The target was a DUF4143 domain-containing protein from Pseudomonadota.

Target sequence: MRMGNLWTTFVQFVVSKVAHSEKIHLQVDLSEQSDLSAEDGLIFRALCQFVWIQGDFLPLIFDVENEIYTKQGITRSTLKRLEEIDLVVFESDGFIKKGYGKHTRLFYDGKPTKIGFQRDADNYLDLGHVLLTERGKKLALNFKVPGNQQFYEYVITRWFQQGLILSSIQVGRNRAANSLNYTCSIKE

Starting nanobody, numbered sequentially along the chain: EVQLVESGGGLVQPGGSLTLSCAASGFTVSKYVMAWYRQAPGKKRELVAYITPSGYTDYMKSVKGRFTISRDNAKNSVYLQMNSLRAEDTAVYYCAAQRLFTGTQYWGQGTLVTVSS

Backbone model:
């Protein structure tokens, strides 16, 4: 087993669990989560279209009242419902991730985006108002939600307006980049 | 050569309407985030509205419902329809184009809008 790659270690852990649980070969599906109503499932599925990945699932919910979210049924009230059923944590002041160096990388819909900060260290990234709980992260692994191009452009434009330097890693020049994209493997 | 040429600025009474136009050359507007900025005397330039390549539009809070950004790909042009104008809308309005991921940003020379009370 290769060490030093968190994604590879995660995949090997999952495969090992399946192999040792030979009596349970069932994939998790929504019908087996009986405490989740059909409506709650649809709300959570809608939230998953806003998830970026950087080692973890990051639902980038910035301006909660923006139509980019509300047109998809993600509102303060539906987020509160997801919080009540322990799928998300909502924070009115928002979440910030600190400690970035000069560059970082996030993935959306299997596409990497490189972010360059103005300073060489001690940079921050606004994560918006929502994080997934452990229950929410487990549930998210079962969804394959198409990317939302308008949301992608909204996030990129927002980062540009904040003074971030953005580039997409050239997929055409690095044809194998999609096969090296850890988000595809996470989507099981 | 890249050019952005704004037009349609002028003097207008409060409550009036005005349409700004931005004609682009040297690039295709539908591949850029096209934006209107404004700068009032003594204030920082602020983003008013933008339209993305896929057509998503967004507006600053104070103009939402009164201003509409639109794009005409055939004319390679972008417009800002300004309705219910107020004295605080007085500013020089700039058309800007930003290519996502390259950091390249182009600016027009600006057009003055004066709303006299």

Every structure and binding outcome described here was predicted by computer, not measured.

## Round 1: Ser54Arg and Tyr56Leu

Swapping Ser54Arg and Tyr56Leu into the binder's CDR2 loop was computed to be strongly unfavorable. Ser54 had made backbone hydrogen bonds with target Gln150 and Glu153, and also bonded Glu153 through its side chain. Tyr56 had hydrogen-bonded to target Asn66 and rested against Ile68, Gln150 and Tyr154. The variant could not be placed reliably, perhaps because arginine was too bulky so close to the target helix.

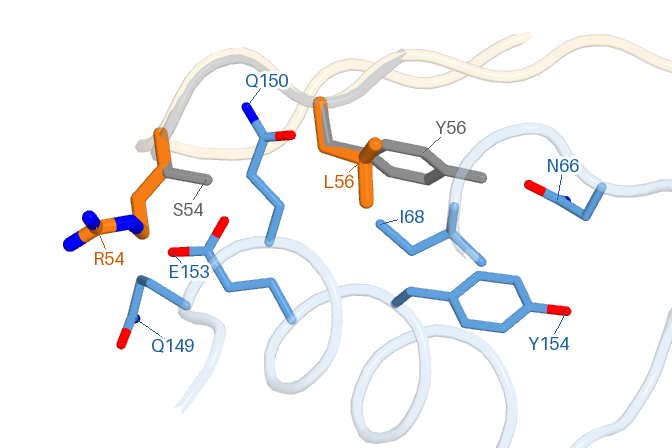
Ser54Arg and Tyr56Leu overlaid on the earlier pose, with old side chains gray, new ones orange, and target residues, including Gln150 and Glu153, blue. Throughout, dashed lines are the polar contacts of just the one model drawn; the text goes by what most predictions agree on, which may be fewer bonds.

## Round 2: Thr52Asn and Ser54Tyr

With Thr52Asn and Ser54Tyr, the nanobody was predicted to bind far worse than the starting design. Both original residues had hydrogen-bonded to target Glu153, whose carboxylate suited their small hydroxyl side chains. No convincing complex emerged, so disruption of that arrangement was only an inference.

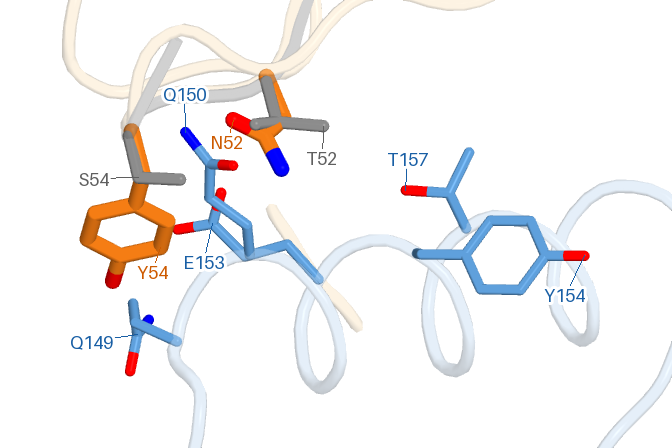
Thr52Asn and Ser54Tyr overlaid on the earlier pose, near target Gln150, Glu153 and Thr157.

## Round 3: Tyr50Met and Phe101Thr

The modelled interaction got much weaker with Tyr50Met and Phe101Thr. Tyr50 had leaned on target Thr157, while Phe101, in CDR3, had covered a target patch formed by Tyr152, Ile156 and the strand from Leu166 to Ser168. Threonine may have been too small and polar for it, but there was no dependable pose to inspect.

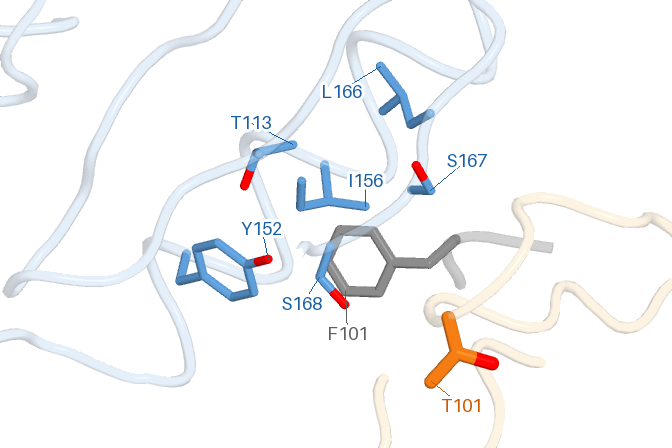
Phe101Thr beside target Tyr152, Ile156 and Leu166.

## Round 4: Ser54Ala and Tyr56Val

Ser54Ala with Tyr56Val was predicted to be highly deleterious. Alanine removed the hydroxyl that had bonded to target Glu153, and valine removed the ring that had lain against target Ile68, Gln150 and Tyr154. Either loss could have explained why the binder found no clear placement.

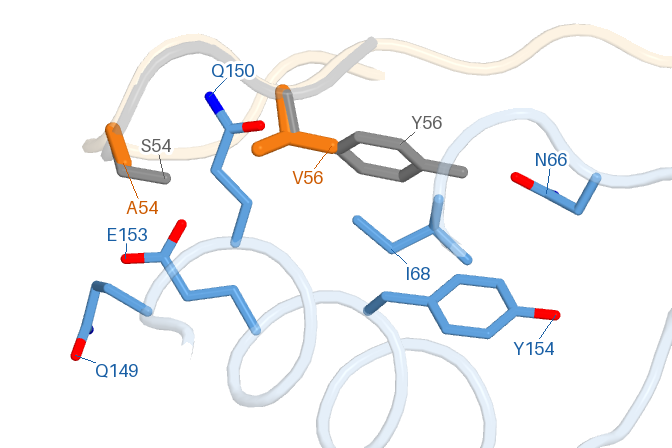
Ser54Ala and Tyr56Val overlaid on the earlier pose, near target Ile68, Glu153 and Tyr154.

## Round 5: Ser54Asn

On its own, Ser54Asn made the modelled interaction much weaker. Although asparagine can also form hydrogen bonds, this single swap left the pose uncertain. Serine's fit against target Gln150 and Glu153 therefore seemed to depend on size and geometry as well as polarity.

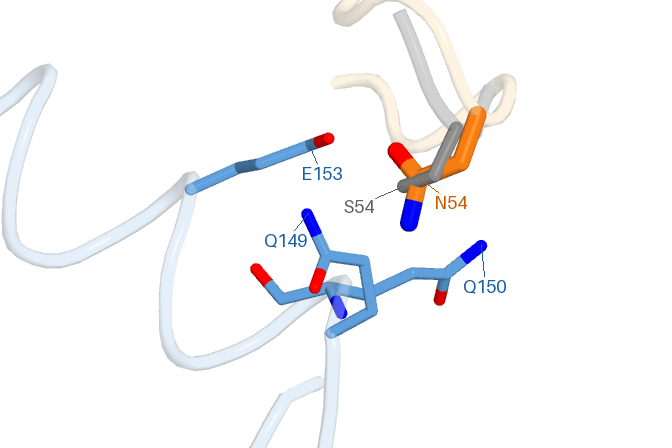
Ser54Asn overlaid on the earlier pose, beside target Gln149, Gln150 and Glu153.

## Round 6: Asp58Gly and Gln98Phe

The pair Asp58Gly and Gln98Phe was computed to be very unfavorable, leaving the starting sequence as the best design so far. Asp58 had hydrogen-bonded to target Asn66, and Gln98 had sat against target Phe160. Glycine offered no side chain for bonding, and phenylalanine added rigid bulk, but no reliable structure showed which mattered.

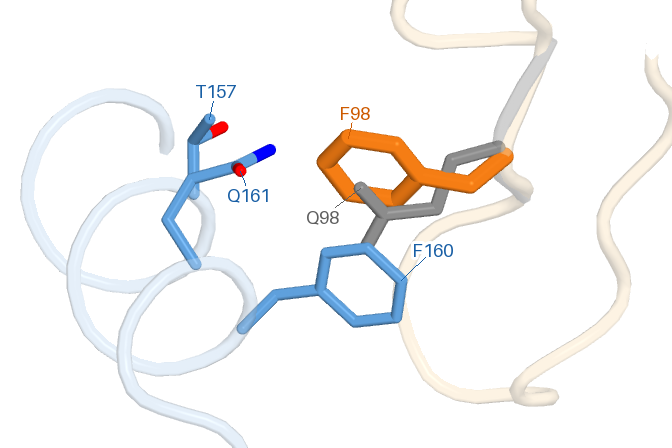
Gln98Phe overlaid on the earlier pose, near target Thr157, Phe160 and Gln161.

## Round 7: Thr102Asp and Gly103Gln

With Thr102Asp and Gly103Gln, the nanobody was predicted to bind far better, and both swaps were carried forward. Gly103 had only grazed target Phe160, whereas glutamine reached target Ile165. Position 102 made no lasting contact before or after. Nearby, binder Leu100 gained target Thr157 and Phe160, and binder Phe101 gained target Thr113. CDR3 appeared to have settled more fully onto the surface, though neither swap was tested alone.

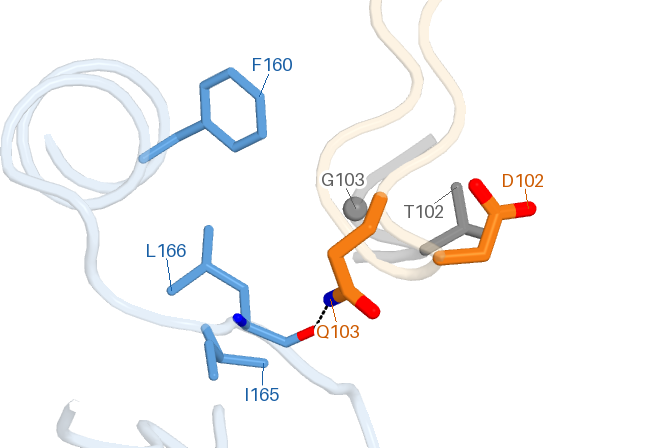
Thr102Asp and Gly103Gln with target Phe160, Ile165 and Leu166.

## Round 8: Ser54Thr and Phe101Trp

Against the new best design so far, Ser54Thr with Phe101Trp was predicted to be strongly deleterious. Threonine added a methyl group where serine had bonded to target Glu153. Tryptophan enlarged a ring that already touched target Thr113, Ile156 and the Leu166 strand. Crowding was plausible, but the variant gave no trustworthy pose.

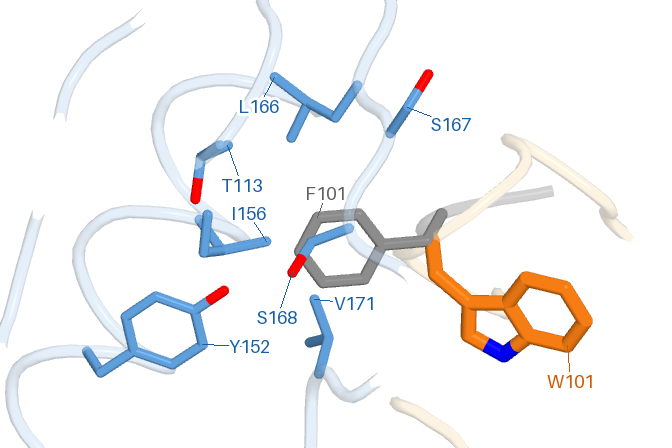
Phe101Trp among target Thr113, Ile156, Leu166 and Val171.

## Round 9: Ser54Thr and Phe101Ser

Combining Ser54Thr with Phe101Ser also made the modelled interaction much weaker. The binding geometry was again unresolved. Serine at 101 presumably could not replace the ring's nonpolar contact with target Ile156 and Leu166, although the swap at 54 may have contributed.

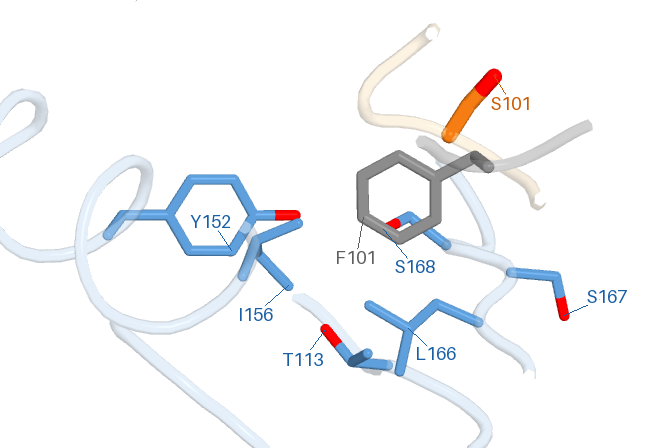
Phe101Ser near target Ile156, Leu166, Ser167 and Ser168.

## Round 10: Ser54Thr and Leu100Val

The variant carrying Ser54Thr and Leu100Val was predicted to bind worse. Thr54 kept the hydrogen bonds to target Gln150 and Glu153. Val100 still touched target Ile156 and Phe160 but traded Thr157 for Leu166, and binder Phe101 lost target Thr113. Because Thr54 was compatible with the pose here, the larger losses in the previous two rounds probably owed much to position 101.

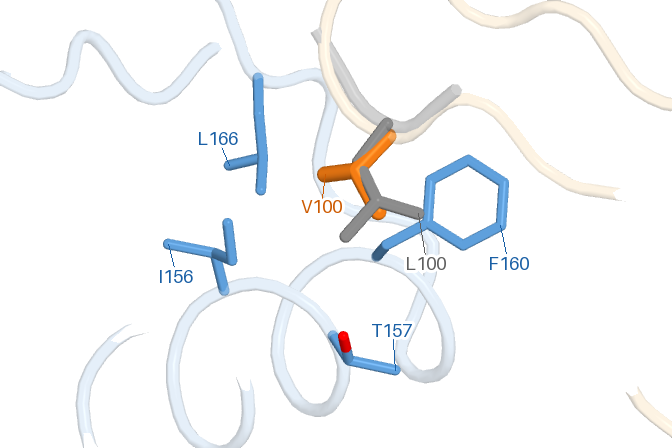
Leu100Val with target Ile156, Thr157, Phe160 and Leu166.

## Round 11: Tyr50Phe and Phe101Arg

Tyr50Phe together with Phe101Arg was computed to be highly unfavorable. Phe50 preserved the contact with target Thr157, but Arg101 merely brushed the target strand and no longer engaged Thr113 or Ile156. Binder Leu100 also shifted from target Thr157 and Phe160 to Glu153. A charged group on a partly nonpolar patch seemed the likelier cause.

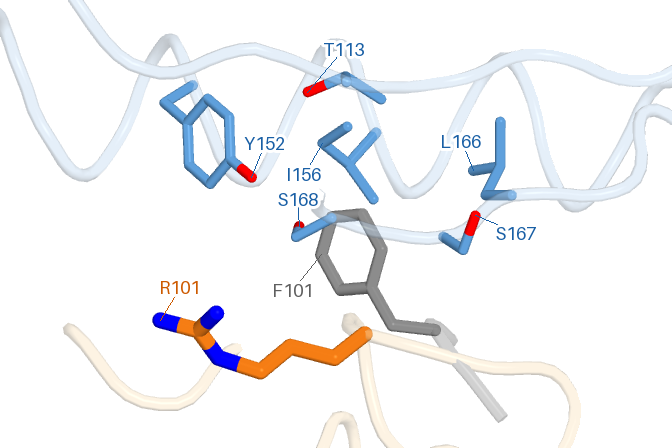
Phe101Arg near target Ile156, Leu166, Ser167 and Ser168.

## Round 12: Asp58Pro

The single swap Asp58Pro was predicted to be severely deleterious. The hydrogen bond to target Asn66 disappeared, and proline made no stable contact in its place. Over in CDR3, Leu100 lost target Thr157 and Phe160, and Phe101 lost target Thr113. The missing bond, or proline's constrained backbone, may have altered how the whole binder sat.

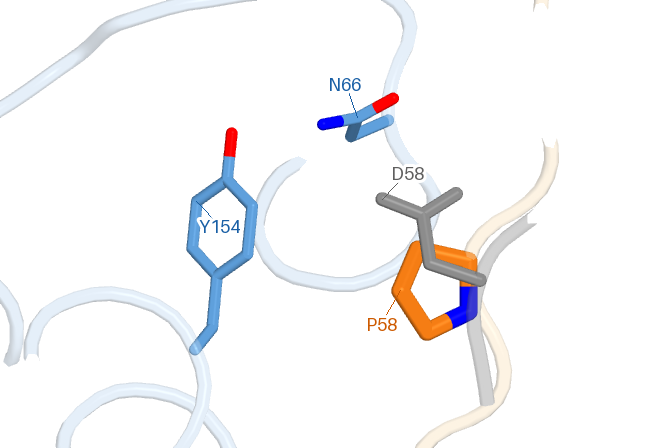
Asp58Pro with target Asn66 and Tyr154.

## Round 13: Pro53His and Gln105Trp

After Pro53His and Gln105Trp, the modelled interaction got far weaker. In the starting complex, Pro53 had rested on target Glu153 and Gln105 on target Phe160. Both replacements were larger, and losing proline may have loosened CDR2, but without a credible pose the cause stayed open.

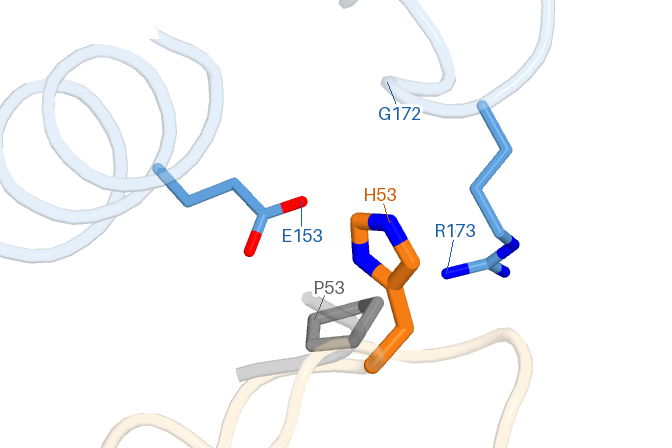
Pro53His with target Glu153, Gly172 and Arg173.

## Round 14: Tyr56Phe

The single swap Tyr56Phe was predicted to be beneficial and joined the best design so far. The ring stayed against target Ile68, Gln150 and Tyr154, while the hydrogen bond to Asn66 was lost. The contacts alone did not explain the gain. Possibly the hydroxyl had cost more to pull out of water than its bond repaid.

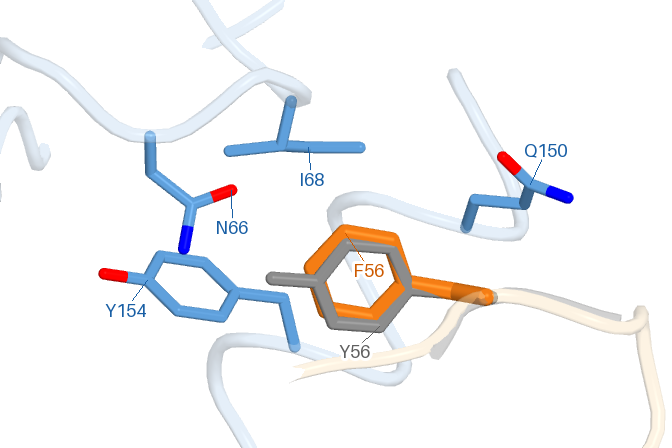
Tyr56Phe among target Asn66, Ile68, Gln150 and Tyr154.

## Round 15: Gln98Arg and Phe101Leu

Gln98Arg with Phe101Leu was computed to be favorable, and both were kept. Arg98 remained against target Phe160 but lacked the hydrogen bond that Gln98 had by then formed with target Gln161. Leu101 held target Ile156 and the Leu166 strand while giving up Thr113. Binder Leu100 moved from target Thr157 and Phe160 to Tyr152 and Glu153. Arginine often pairs well with aromatic rings, which may have helped, but this round did not separate the swaps.

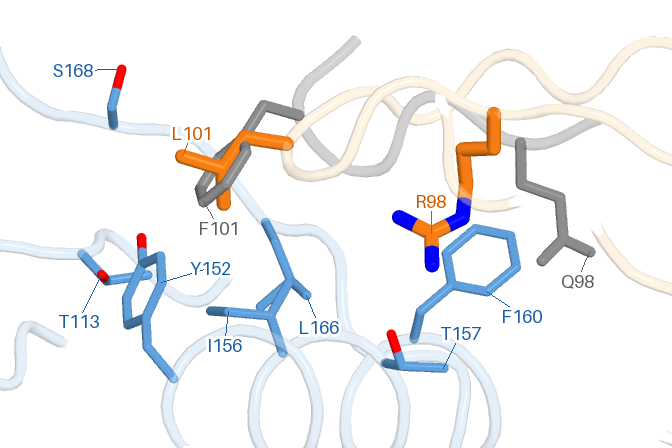
Gln98Arg and Phe101Leu with target Ile156, Phe160 and Leu166.

## Round 16: Thr57Arg and Leu101Phe

Thr57Arg plus the reversal Leu101Phe was predicted to be about neutral, so neither was adopted. Position 57 had no persistent contact with either side chain. Phe101 added target Tyr152 to leucine's contacts, and binder Arg98 gained a hydrogen bond to target Thr157. Unless Arg57 masked a difference, leucine and phenylalanine served similarly, hinting that Arg98 had mattered in the previous round.

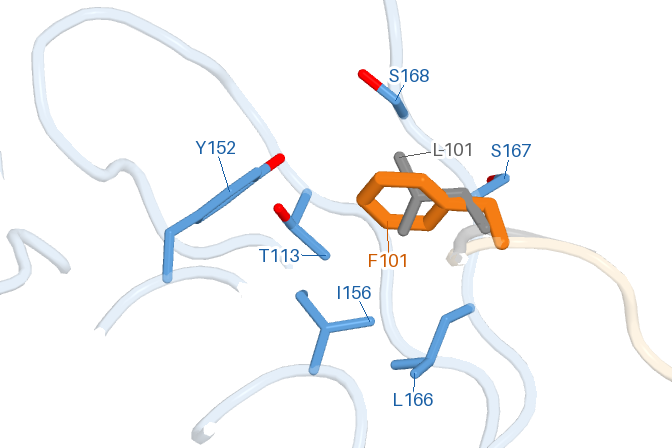
Leu101Phe beside target Tyr152, Ile156 and Leu166.

## Round 17: Tyr50Ser and Thr52Asn

With Tyr50Ser and Thr52Asn, the nanobody was predicted to bind worse, and the swaps were dropped. Ser50 lost the contact that tyrosine had made with target Thr157. Asn52 still touched target Glu153 but hydrogen-bonded to Thr157 instead. Binder Pro53 gained contact with Glu153, apparently too little to offset the missing ring or the redirected bond.

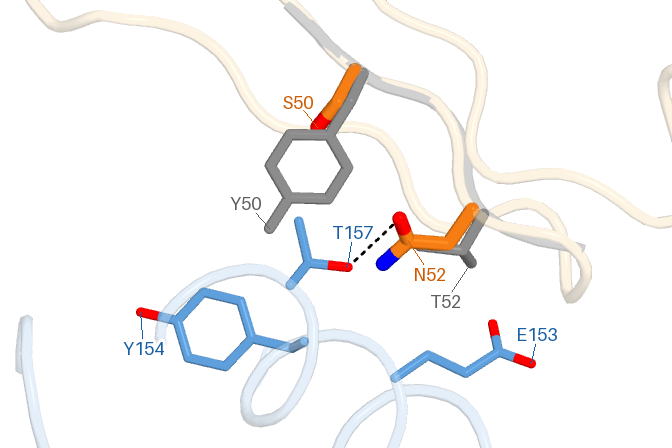
Tyr50Ser and Thr52Asn near target Glu153, Tyr154 and Thr157.

## The resulting design

The best design overall came from round 15 and was predicted to bind far better than the start. It carried Tyr56Phe, Gln98Arg, Phe101Leu, Thr102Asp and Gly103Gln.

Final sequence: EVQLVESGGGLVQPGGSLTLSCAASGFTVSKYVMAWYRQAPGKKRELVAYITPSGFTDYMKSVKGRFTISRDNAKNSVYLQMNSLRAEDTAVYYCAARRLLDQTQYWGQGTLVTVSS

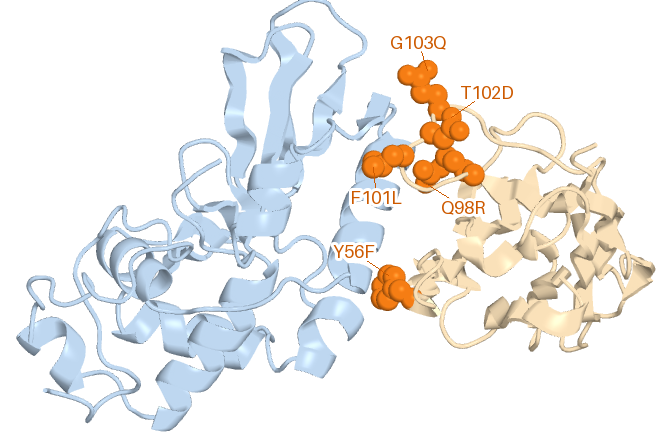
The final complex, with the target pale blue, the binder pale orange, and side chains that differ from the start as orange spheres.

## What this target wanted from a binder

In CDR2, the predictions favored small hydroxyl residues, Thr52 and Ser54, directed at target Glu153. They also favored aromatic rings at binder positions 50 and 56, with phenylalanine preferred at 56, and Asp58 as a partner for target Asn66. Framework residues Tyr37 and Leu47 contacted target Gln161 but were never varied.

In CDR3, the predictions favored Leu100 and either leucine or phenylalanine at 101, covering the patch around target Ile156 and Leu166. Binder Arg98 and Gln105 lay against target Phe160. Gln103 reached target Ile165 and, together with Asp102, brought the largest predicted gain.

The clearest swaps to avoid were Ser54Asn and Asp58Pro, each strongly deleterious alone in the models. On the less direct evidence of paired swaps, the predictions also disfavored bulky residues at 54, removing the rings at 50 or 56, and small polar, charged or oversized side chains at 101.